An exposed hydrophobic patch ringed by serines and charged groups poses a chemical problem: a binder must cover the greasy side chains without stranding their polar neighbors. The target here, a Pedobacter ferredoxin subunit of nitrite reductase or a ring-hydroxylating dioxygenase, presented such a site to a nanobody. Nothing was measured; every structure and outcome was predicted by computation.

Target sequence, possibly one domain of the protein: MIRVAWVILLVSILSSCGKTTNVVPNVAVNLNLPLTDPRLINLSSSGRAVLLNGYGVSGLVLYRTILNGYVAYDRCSTVNPEKRCAVVLDEGAFTVSDPCSGAKFLLEDGSPAKAPATLSLKEYSVRVAGNTIQVTN

Starting nanobody: EVQLVESGGGLVQPGGSLTLSCAASGSTSGIDNMAWYRQAPGKKRELVAGILRSGGAEYMDSVKGRFTISRDNAKNSVYLQMNSLRAEDTAVYYCAAFDFSRPGGGAYWGQGTLVTVSS

The predicted pose of the binder on its target:
């Protein structure tokens, strides 16, 4: 009886610990910076991006699109997002990479660019008014 | 100022091939990366292939194995060899060159060249 009860308890614990989340969670984001902030200098050029730590799940990618818009993504890779691996900028104006899996995502729209990526990066709302950029979830 | 001129577009049958060329002129010393984008009617402009000054290339999944991007840095030119063309490859193809060497730099665009793939 004691050994059967111990096995049942272990199975219950393993089942609970085996639950995985396959999505980047929703967290509050409220960035409000002047476009003159030194961290944002590269956003003066279309096709350039900046990385900001301390926001969202794993930080932000802010990108000035090729048609002079702005987009913002969470840096958390959509490959094994429970690991919270943050994407890094690749050379050029094309992609970011997940250094943990080798996955890549397009800067222009956050979509998968290289396996194992199958889901786009989590995108945040961006508003630019006057000299201020605002990023919200 | 950089000017880009695309050429090589046209009408081709499914399964056919085309080579697109793009030459950059003007103030080209700051050009780093070059790329081909395309825009089908009613669609957003999308990256087809990009190439670094060093020669490293990236492709969208739907063209891998069919398209090859290359560049000649001495001529400030980029090429797209398109093989096994399909109807969904029909679009205006735009050459882009990126100059990140100075503040306010960015992407330069050509006027586009039409590729039509139809029977």

Numbering runs sequentially along each chain, without an antibody scheme. Initially, target F94 lay against binder N33 and A35 in CDR1, framework L47 and F98 in CDR3. Binder F98 also joined framework Y37 and W109 around target I66. CDR3 followed the target from S45 to R48, and E58 in CDR2 formed a salt bridge with target K104. Each trial was built on and compared with the best design so far, called the reference.

## Trial 1

E58D+R102H+G105N had a negative predicted effect, and the starting design remained the reference. In it, binder E58 paired with target K104, while R102 grazed target S45 and the G105 backbone hydrogen-bonded to that serine. The variant could not be placed reliably. Aspartate's shorter reach may have hurt, but no mutation was isolated.

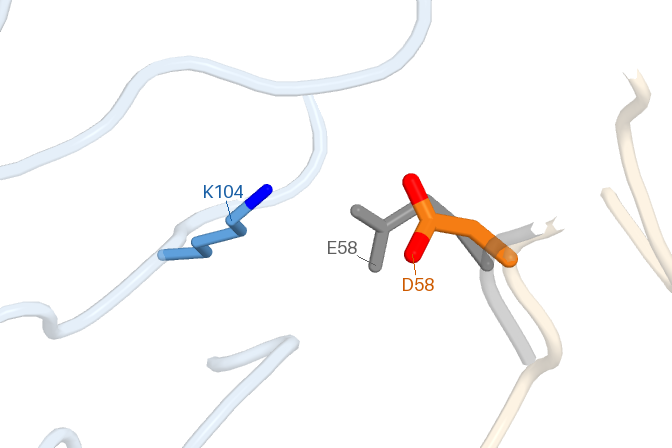
Binder E58D beside target K104, with the old side chain gray, the new one orange and target residues blue. Here and below, any dashes link polar atoms that lie close in one sampled model; the discussion ignores those that don't recur across predictions.

## Trial 2

For L52T+F98I+D99N, the predicted effect was positive, making this the new reference. In CDR2, T52 settled against target G92 and F94, which leucine had only brushed. Binder I98 kept target I66 but released F94, and position 99 had no steady contact before or after. The backbone hydrogen bond to target S45 passed from binder G105 to F100. Smaller side chains may have let the loops seat better.

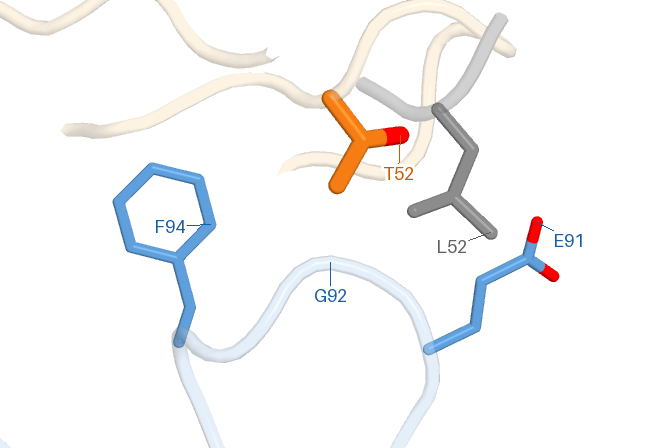
Binder L52T with target E91, G92 and F94.

## Trial 3

G56S+R102I gave a positive predicted effect and was carried forward. Binder position 56 still lacked a lasting contact, and I102 merely skimmed target S44 and S45, much as arginine had skimmed S45. Binder A107 newly rested on target I66, but the mutated residues' own contacts did not explain the gain.

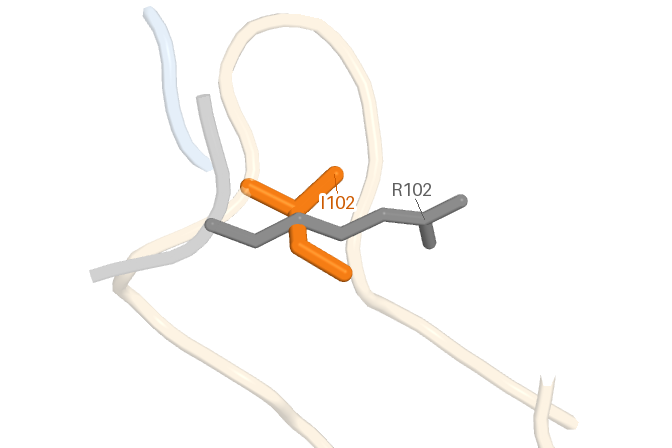
Binder R102I, with no target residue near enough to draw.

## Trial 4

The predicted effect of E58K+G105N was strongly negative. In the reference, binder E58 lay against target F94 and T95 and paired with K104, despite the like charge of target D90 nearby. Binder G105 shared a backbone hydrogen bond with target S46. No dependable pose emerged, although lysine would plausibly repel target K104.

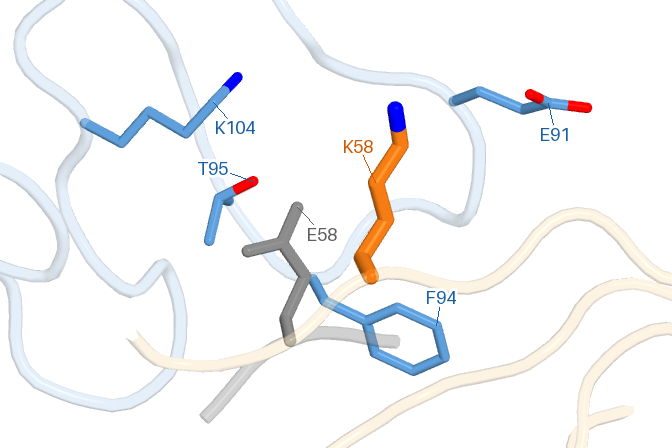
Binder E58K with target E91, F94, T95 and K104.

## Trial 5

I102N+G104I was set aside with a negative predicted effect. Binder G104 had used its backbone to hydrogen-bond with target R64 and the S44 backbone; isoleucine only grazed them. Position 102 stayed marginal, and binder Y37 lost its packing against target E108. A β-branched residue at 104 may have disfavored the loop shape behind those bonds.

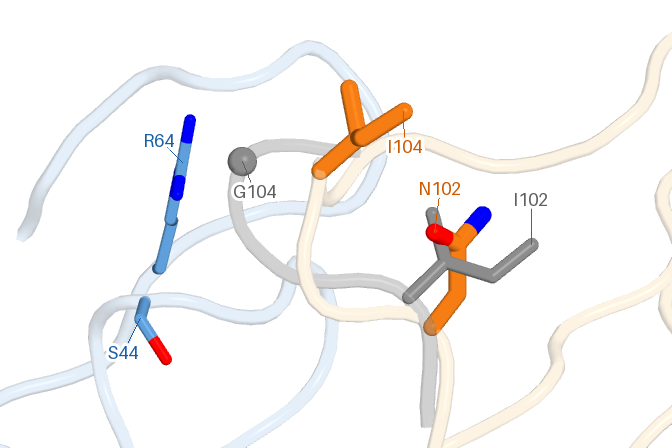
Binder G104I+I102N with target S44 and R64.

## Trial 6

With E58K+G105A, the predicted effect was strongly negative. No trustworthy pose showed what became of the salt bridge to target K104 or the backbone bond to target S46. Lysine at binder 58 was the feature shared with trial 4, but both trials also removed G105, so either change could have been responsible.

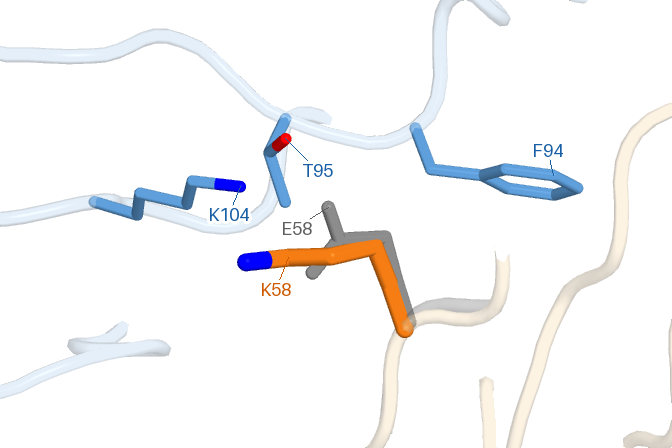
Binder E58K, laid onto the reference pose, with target F94, T95 and K104.

## Trial 7

I98T+P103R produced a large negative predicted effect. Binder I98 had packed against target I66, whereas the smaller, polar threonine scarcely reached I66 or S46. Binder R103 found target I41, where proline had only brushed S44, but the backbone bonds from F100 to target S45 and G104 to target R64 disappeared. Losing proline's rigidity may have unsettled CDR3.

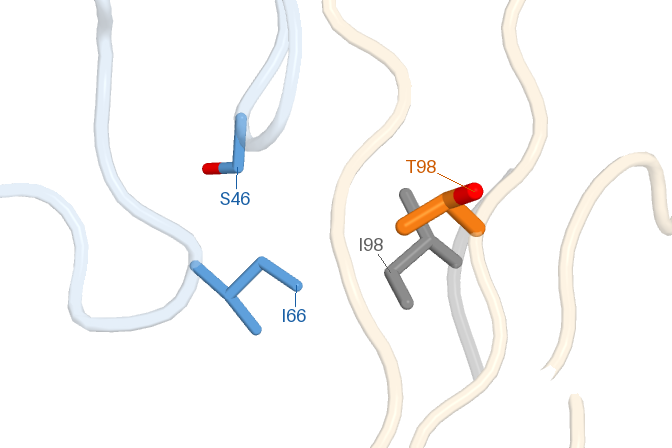
Binder I98T with target S46 and I66.

## Trial 8

E58D+I102S+G104Q came out strongly negative in the prediction. Binder D58 kept target T95 but lost F94 and the K104 salt bridge, suggesting that charge without reach was insufficient. Binder S102 and Q104 made no steady contacts, so the bonds to target S44 and R64 went too. Binder I98 gained target F94, which did not compensate.

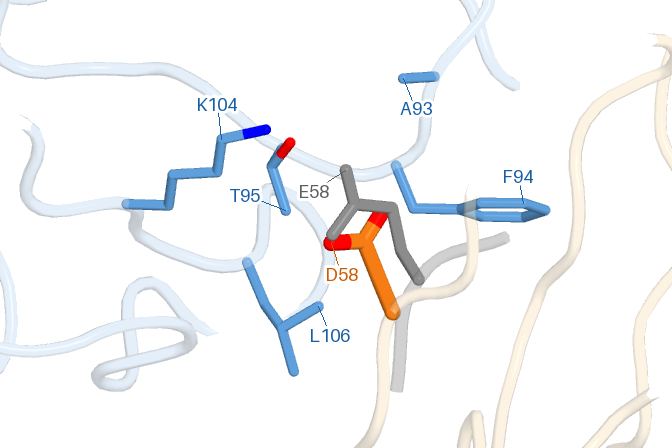
Binder E58D with target A93, F94, T95, K104 and L106.

## Trial 9

The predicted effect of I98M+G104N was positive, and both mutations entered the reference. Binder M98 covered target I66, as isoleucine had. N104 preserved the backbone pairing with target S44 and still hydrogen-bonded to target R64. Asparagine tolerates some backbone shapes typical of glycine while adding a polar amide, which may have suited this spot; methionine's flexibility could equally have helped.

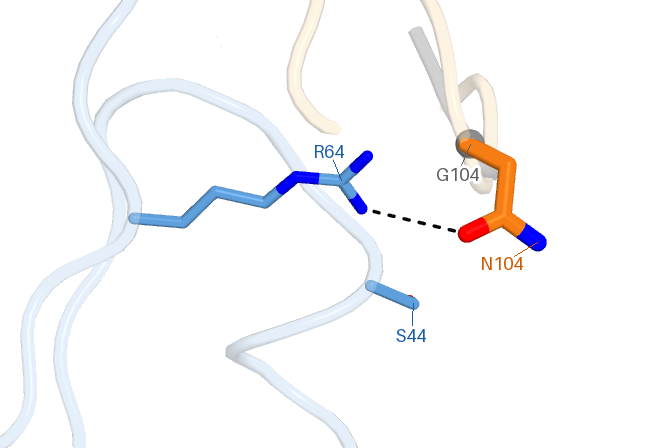
Binder G104N with target S44 and R64.

## Trial 10

M98F+F100L+N104G had a strongly negative predicted effect and yielded no reliable pose. It restored the starting residues facing target I66, S44 and R64, and removed the ring of binder F100, a residue that had lain across target G47 and R48. Flat rings fit well over glycine and arginine, so leucine may have been a poor substitute.

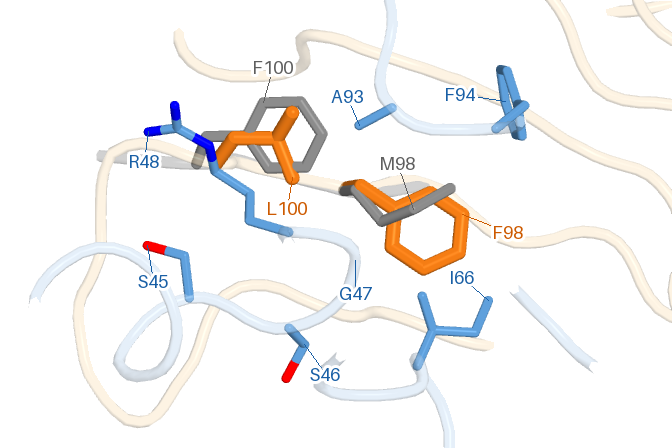
Binder F100L+M98F, laid onto the reference pose, with target S45 to R48, I66, A93 and F94.

## Trial 11

For N33S+M98W, the predicted effect was large and negative. Binder S33 touched target G92 and F94 but lacked asparagine's hydrogen bond to the G92 backbone. W98 left target I66 for F94. Contacts appeared elsewhere, yet framework Y37 and R45 lost target E108 and L67, respectively. The bulky indole may have shifted the whole nanobody.

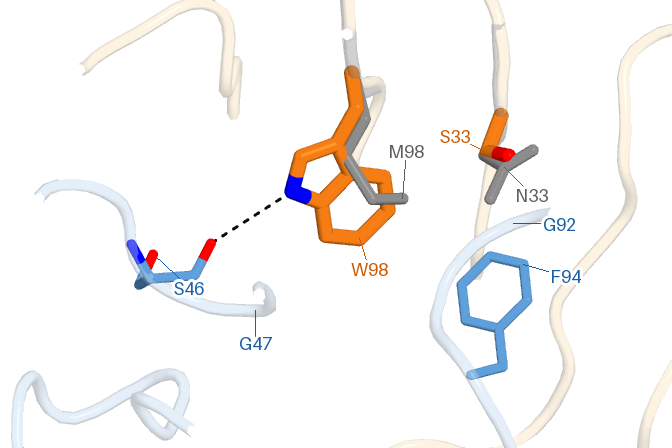
Binder M98W+N33S, with the old binder laid onto the new pose, beside target S46, G47, G92 and F94.

## Trial 12

G50F+T52F proved strongly negative in its predicted effect. In the reference, binder G50 lay just within reach of target F94, and T52 fitted against target G92 and F94. The variant had no convincing placement. Added aromatic rings probably crowded this part of CDR2, however attractive a phenylalanine partner might seem.

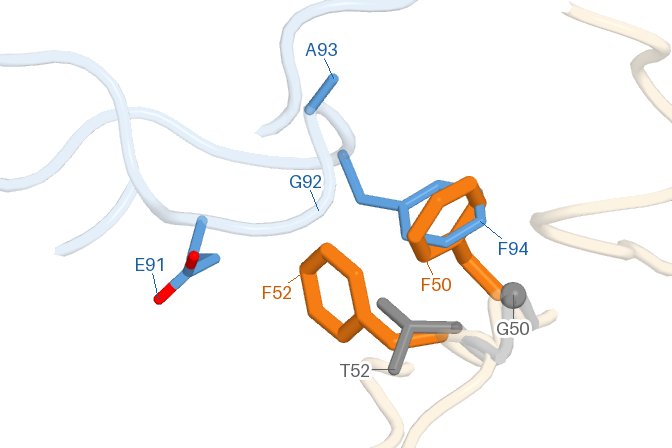
Binder T52F+G50F, laid onto the reference pose, with target E91 to F94.

## Trial 13

A57T+F100L+N104S brought a large negative predicted effect and an uncertain pose. Binder A57 had made no steady contact, whereas F100 had covered target G47 and R48 and N104 had bonded to target S44 and R64. That made the CDR3 mutations the likelier causes.

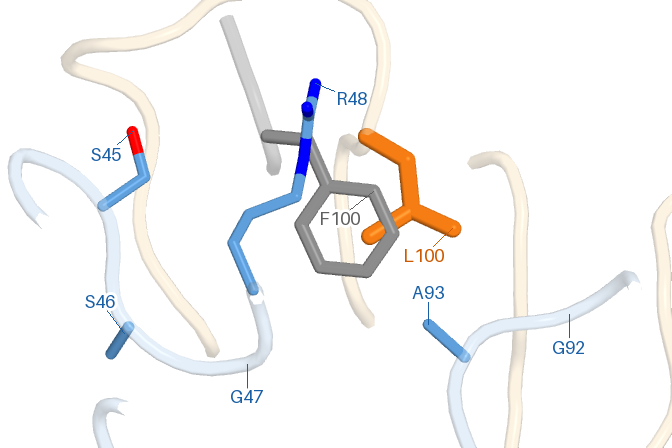
Binder F100L with target S45 to R48, G92 and A93.

## Trial 14

With I51M+T52Q+E58Q, the predicted effect was strongly negative. All three binder positions had bordered target F94, I51 only lightly, and their new contacts could not be established. Glutamine at 58 kept glutamate's length but lacked the charge to pair with target K104; at 52 it may have been too long.

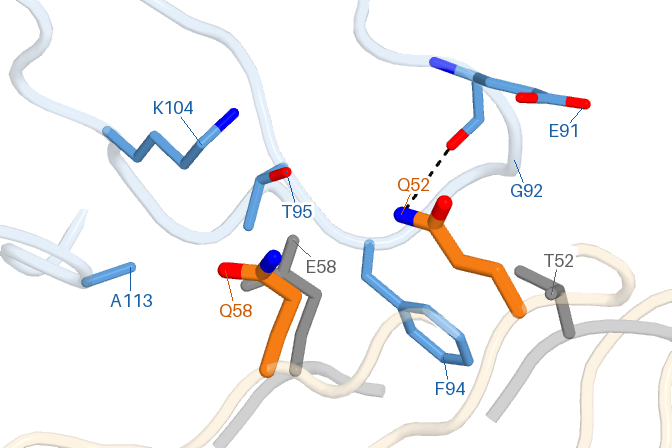
Binder E58Q+T52Q with target E91, G92, F94, T95, K104 and A113.

## Trial 15

The predicted effect of Y59R+G105T was negative by a wide margin. Binder position 59 lost faint contacts with target L106 and A113, while T105, like glycine, only skirted the target's serine loop. Elsewhere, binder Y37 and T52 lost packing against target E108 and G92, and F100 lost its bond to target S45, suggesting indirect damage.

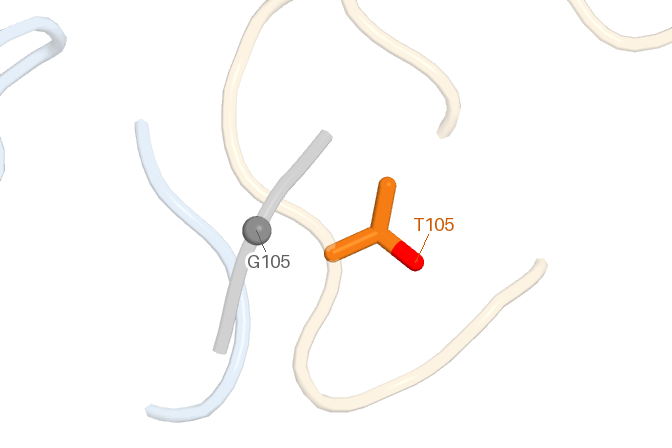
Binder G105T, with no target residue close enough to show.

## Trial 16

N33Y+N104F+G105D gave a strongly negative predicted effect, with no credible pose. The binder's asparagines had hydrogen-bonded to target G92 from CDR1 and to target S44 and R64 from CDR3. Large rings plausibly disrupted those bonds, while aspartate may have constrained the loop where G105 had brushed target S44 and S46.

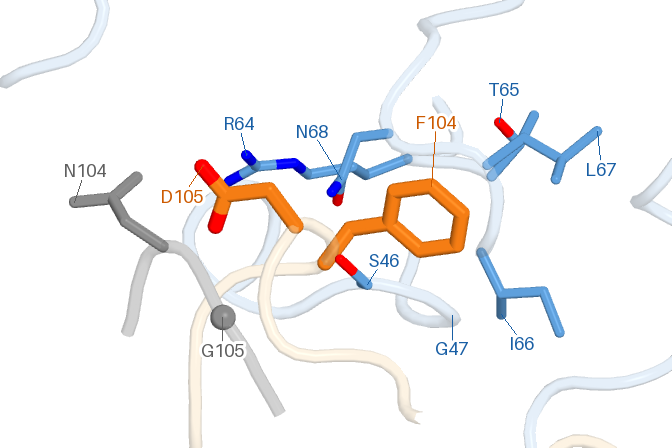
Binder N104F+G105D, laid onto the reference pose, with target S46, G47 and R64 to N68.

## Trial 17

For F100L+A107Y, the predicted effect was heavily negative, and the pose was unresolved. Binder A107 had sat against target I66, perhaps with no room for tyrosine. Removing the F100 ring from target G47 and R48 again accompanied a large setback, although F100L was never tried alone.

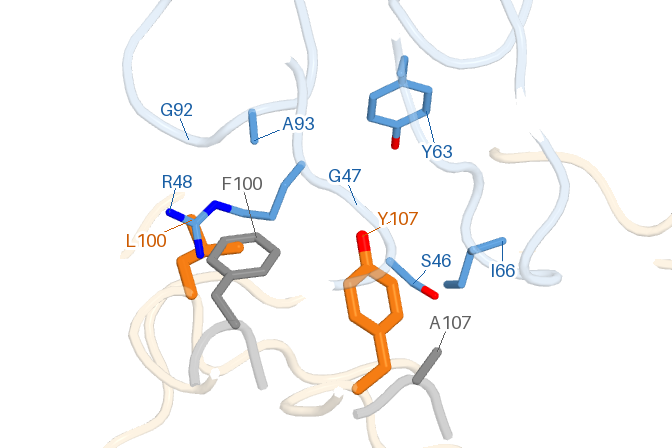
Binder F100L+A107Y with target S46 to R48, Y63, I66, G92 and A93.

## Trial 18

E58N+F100W had a large negative predicted effect. Binder W100 kept target G47 and R48, reached G92 and A93, and bonded to the S46 backbone instead of S45. However, N58 retained only target T95, losing F94 and the K104 salt bridge. Binder N104 rearranged its bonding to target S44 and lost R64. Broader contact at one position did not ensure a better interface.

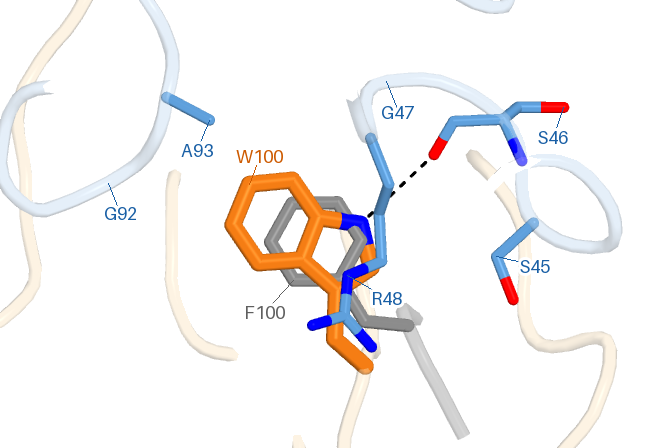
Binder F100W with target S45 to R48, G92 and A93.

## The resulting design

The best design was the reference from trial 9, carrying L52T+G56S+F98M+D99N+R102I+G104N. The predicted effect relative to the start was strongly positive, and the interface was modelled with moderate confidence.

Final nanobody: EVQLVESGGGLVQPGGSLTLSCAASGSTSGIDNMAWYRQAPGKKRELVAGITRSGSAEYMDSVKGRFTISRDNAKNSVYLQMNSLRAEDTAVYYCAAMNFSIPNGGAYWGQGTLVTVSS

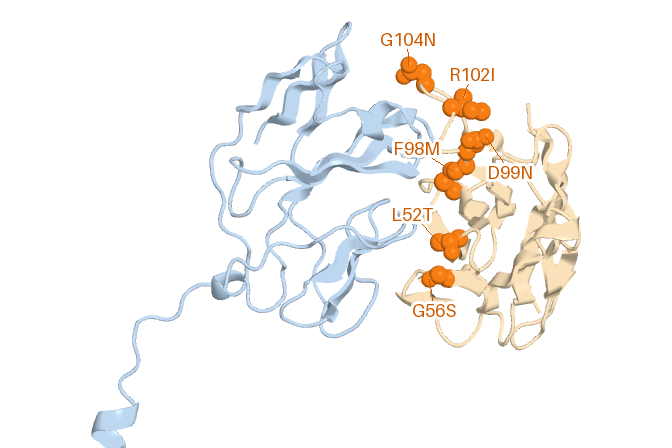
The final complex, with the target pale blue, the binder pale orange and side chains changed from the start as orange spheres.

Because mutations always came in groups, preferences at single positions remained inferences. Around target I66 and L67, the predictions favored a medium-sized, nonaromatic hydrophobic residue at binder 98, methionine or isoleucine, supported by small A107 and framework Y37, R45 and W109. Around target G92 and F94, they favored compact binder residues: hydrogen-bonding N33, T52 and G50.

At the polar rim, they favored glutamate at binder 58, with both the length and charge to meet target K104, and Y37 bonded to target E108. In CDR3, they favored phenylalanine at 100 over target G47 and R48, asparagine or glycine at 104 to maintain bonds with target S44 and R64, and glycine at 105.

Designs fared worse in the predictions when they shortened, neutralized or reversed the charge of E58, added aromatic bulk around target F94 or I66, replaced F100 or G105, or cost CDR3 its hydrogen bond to target R64.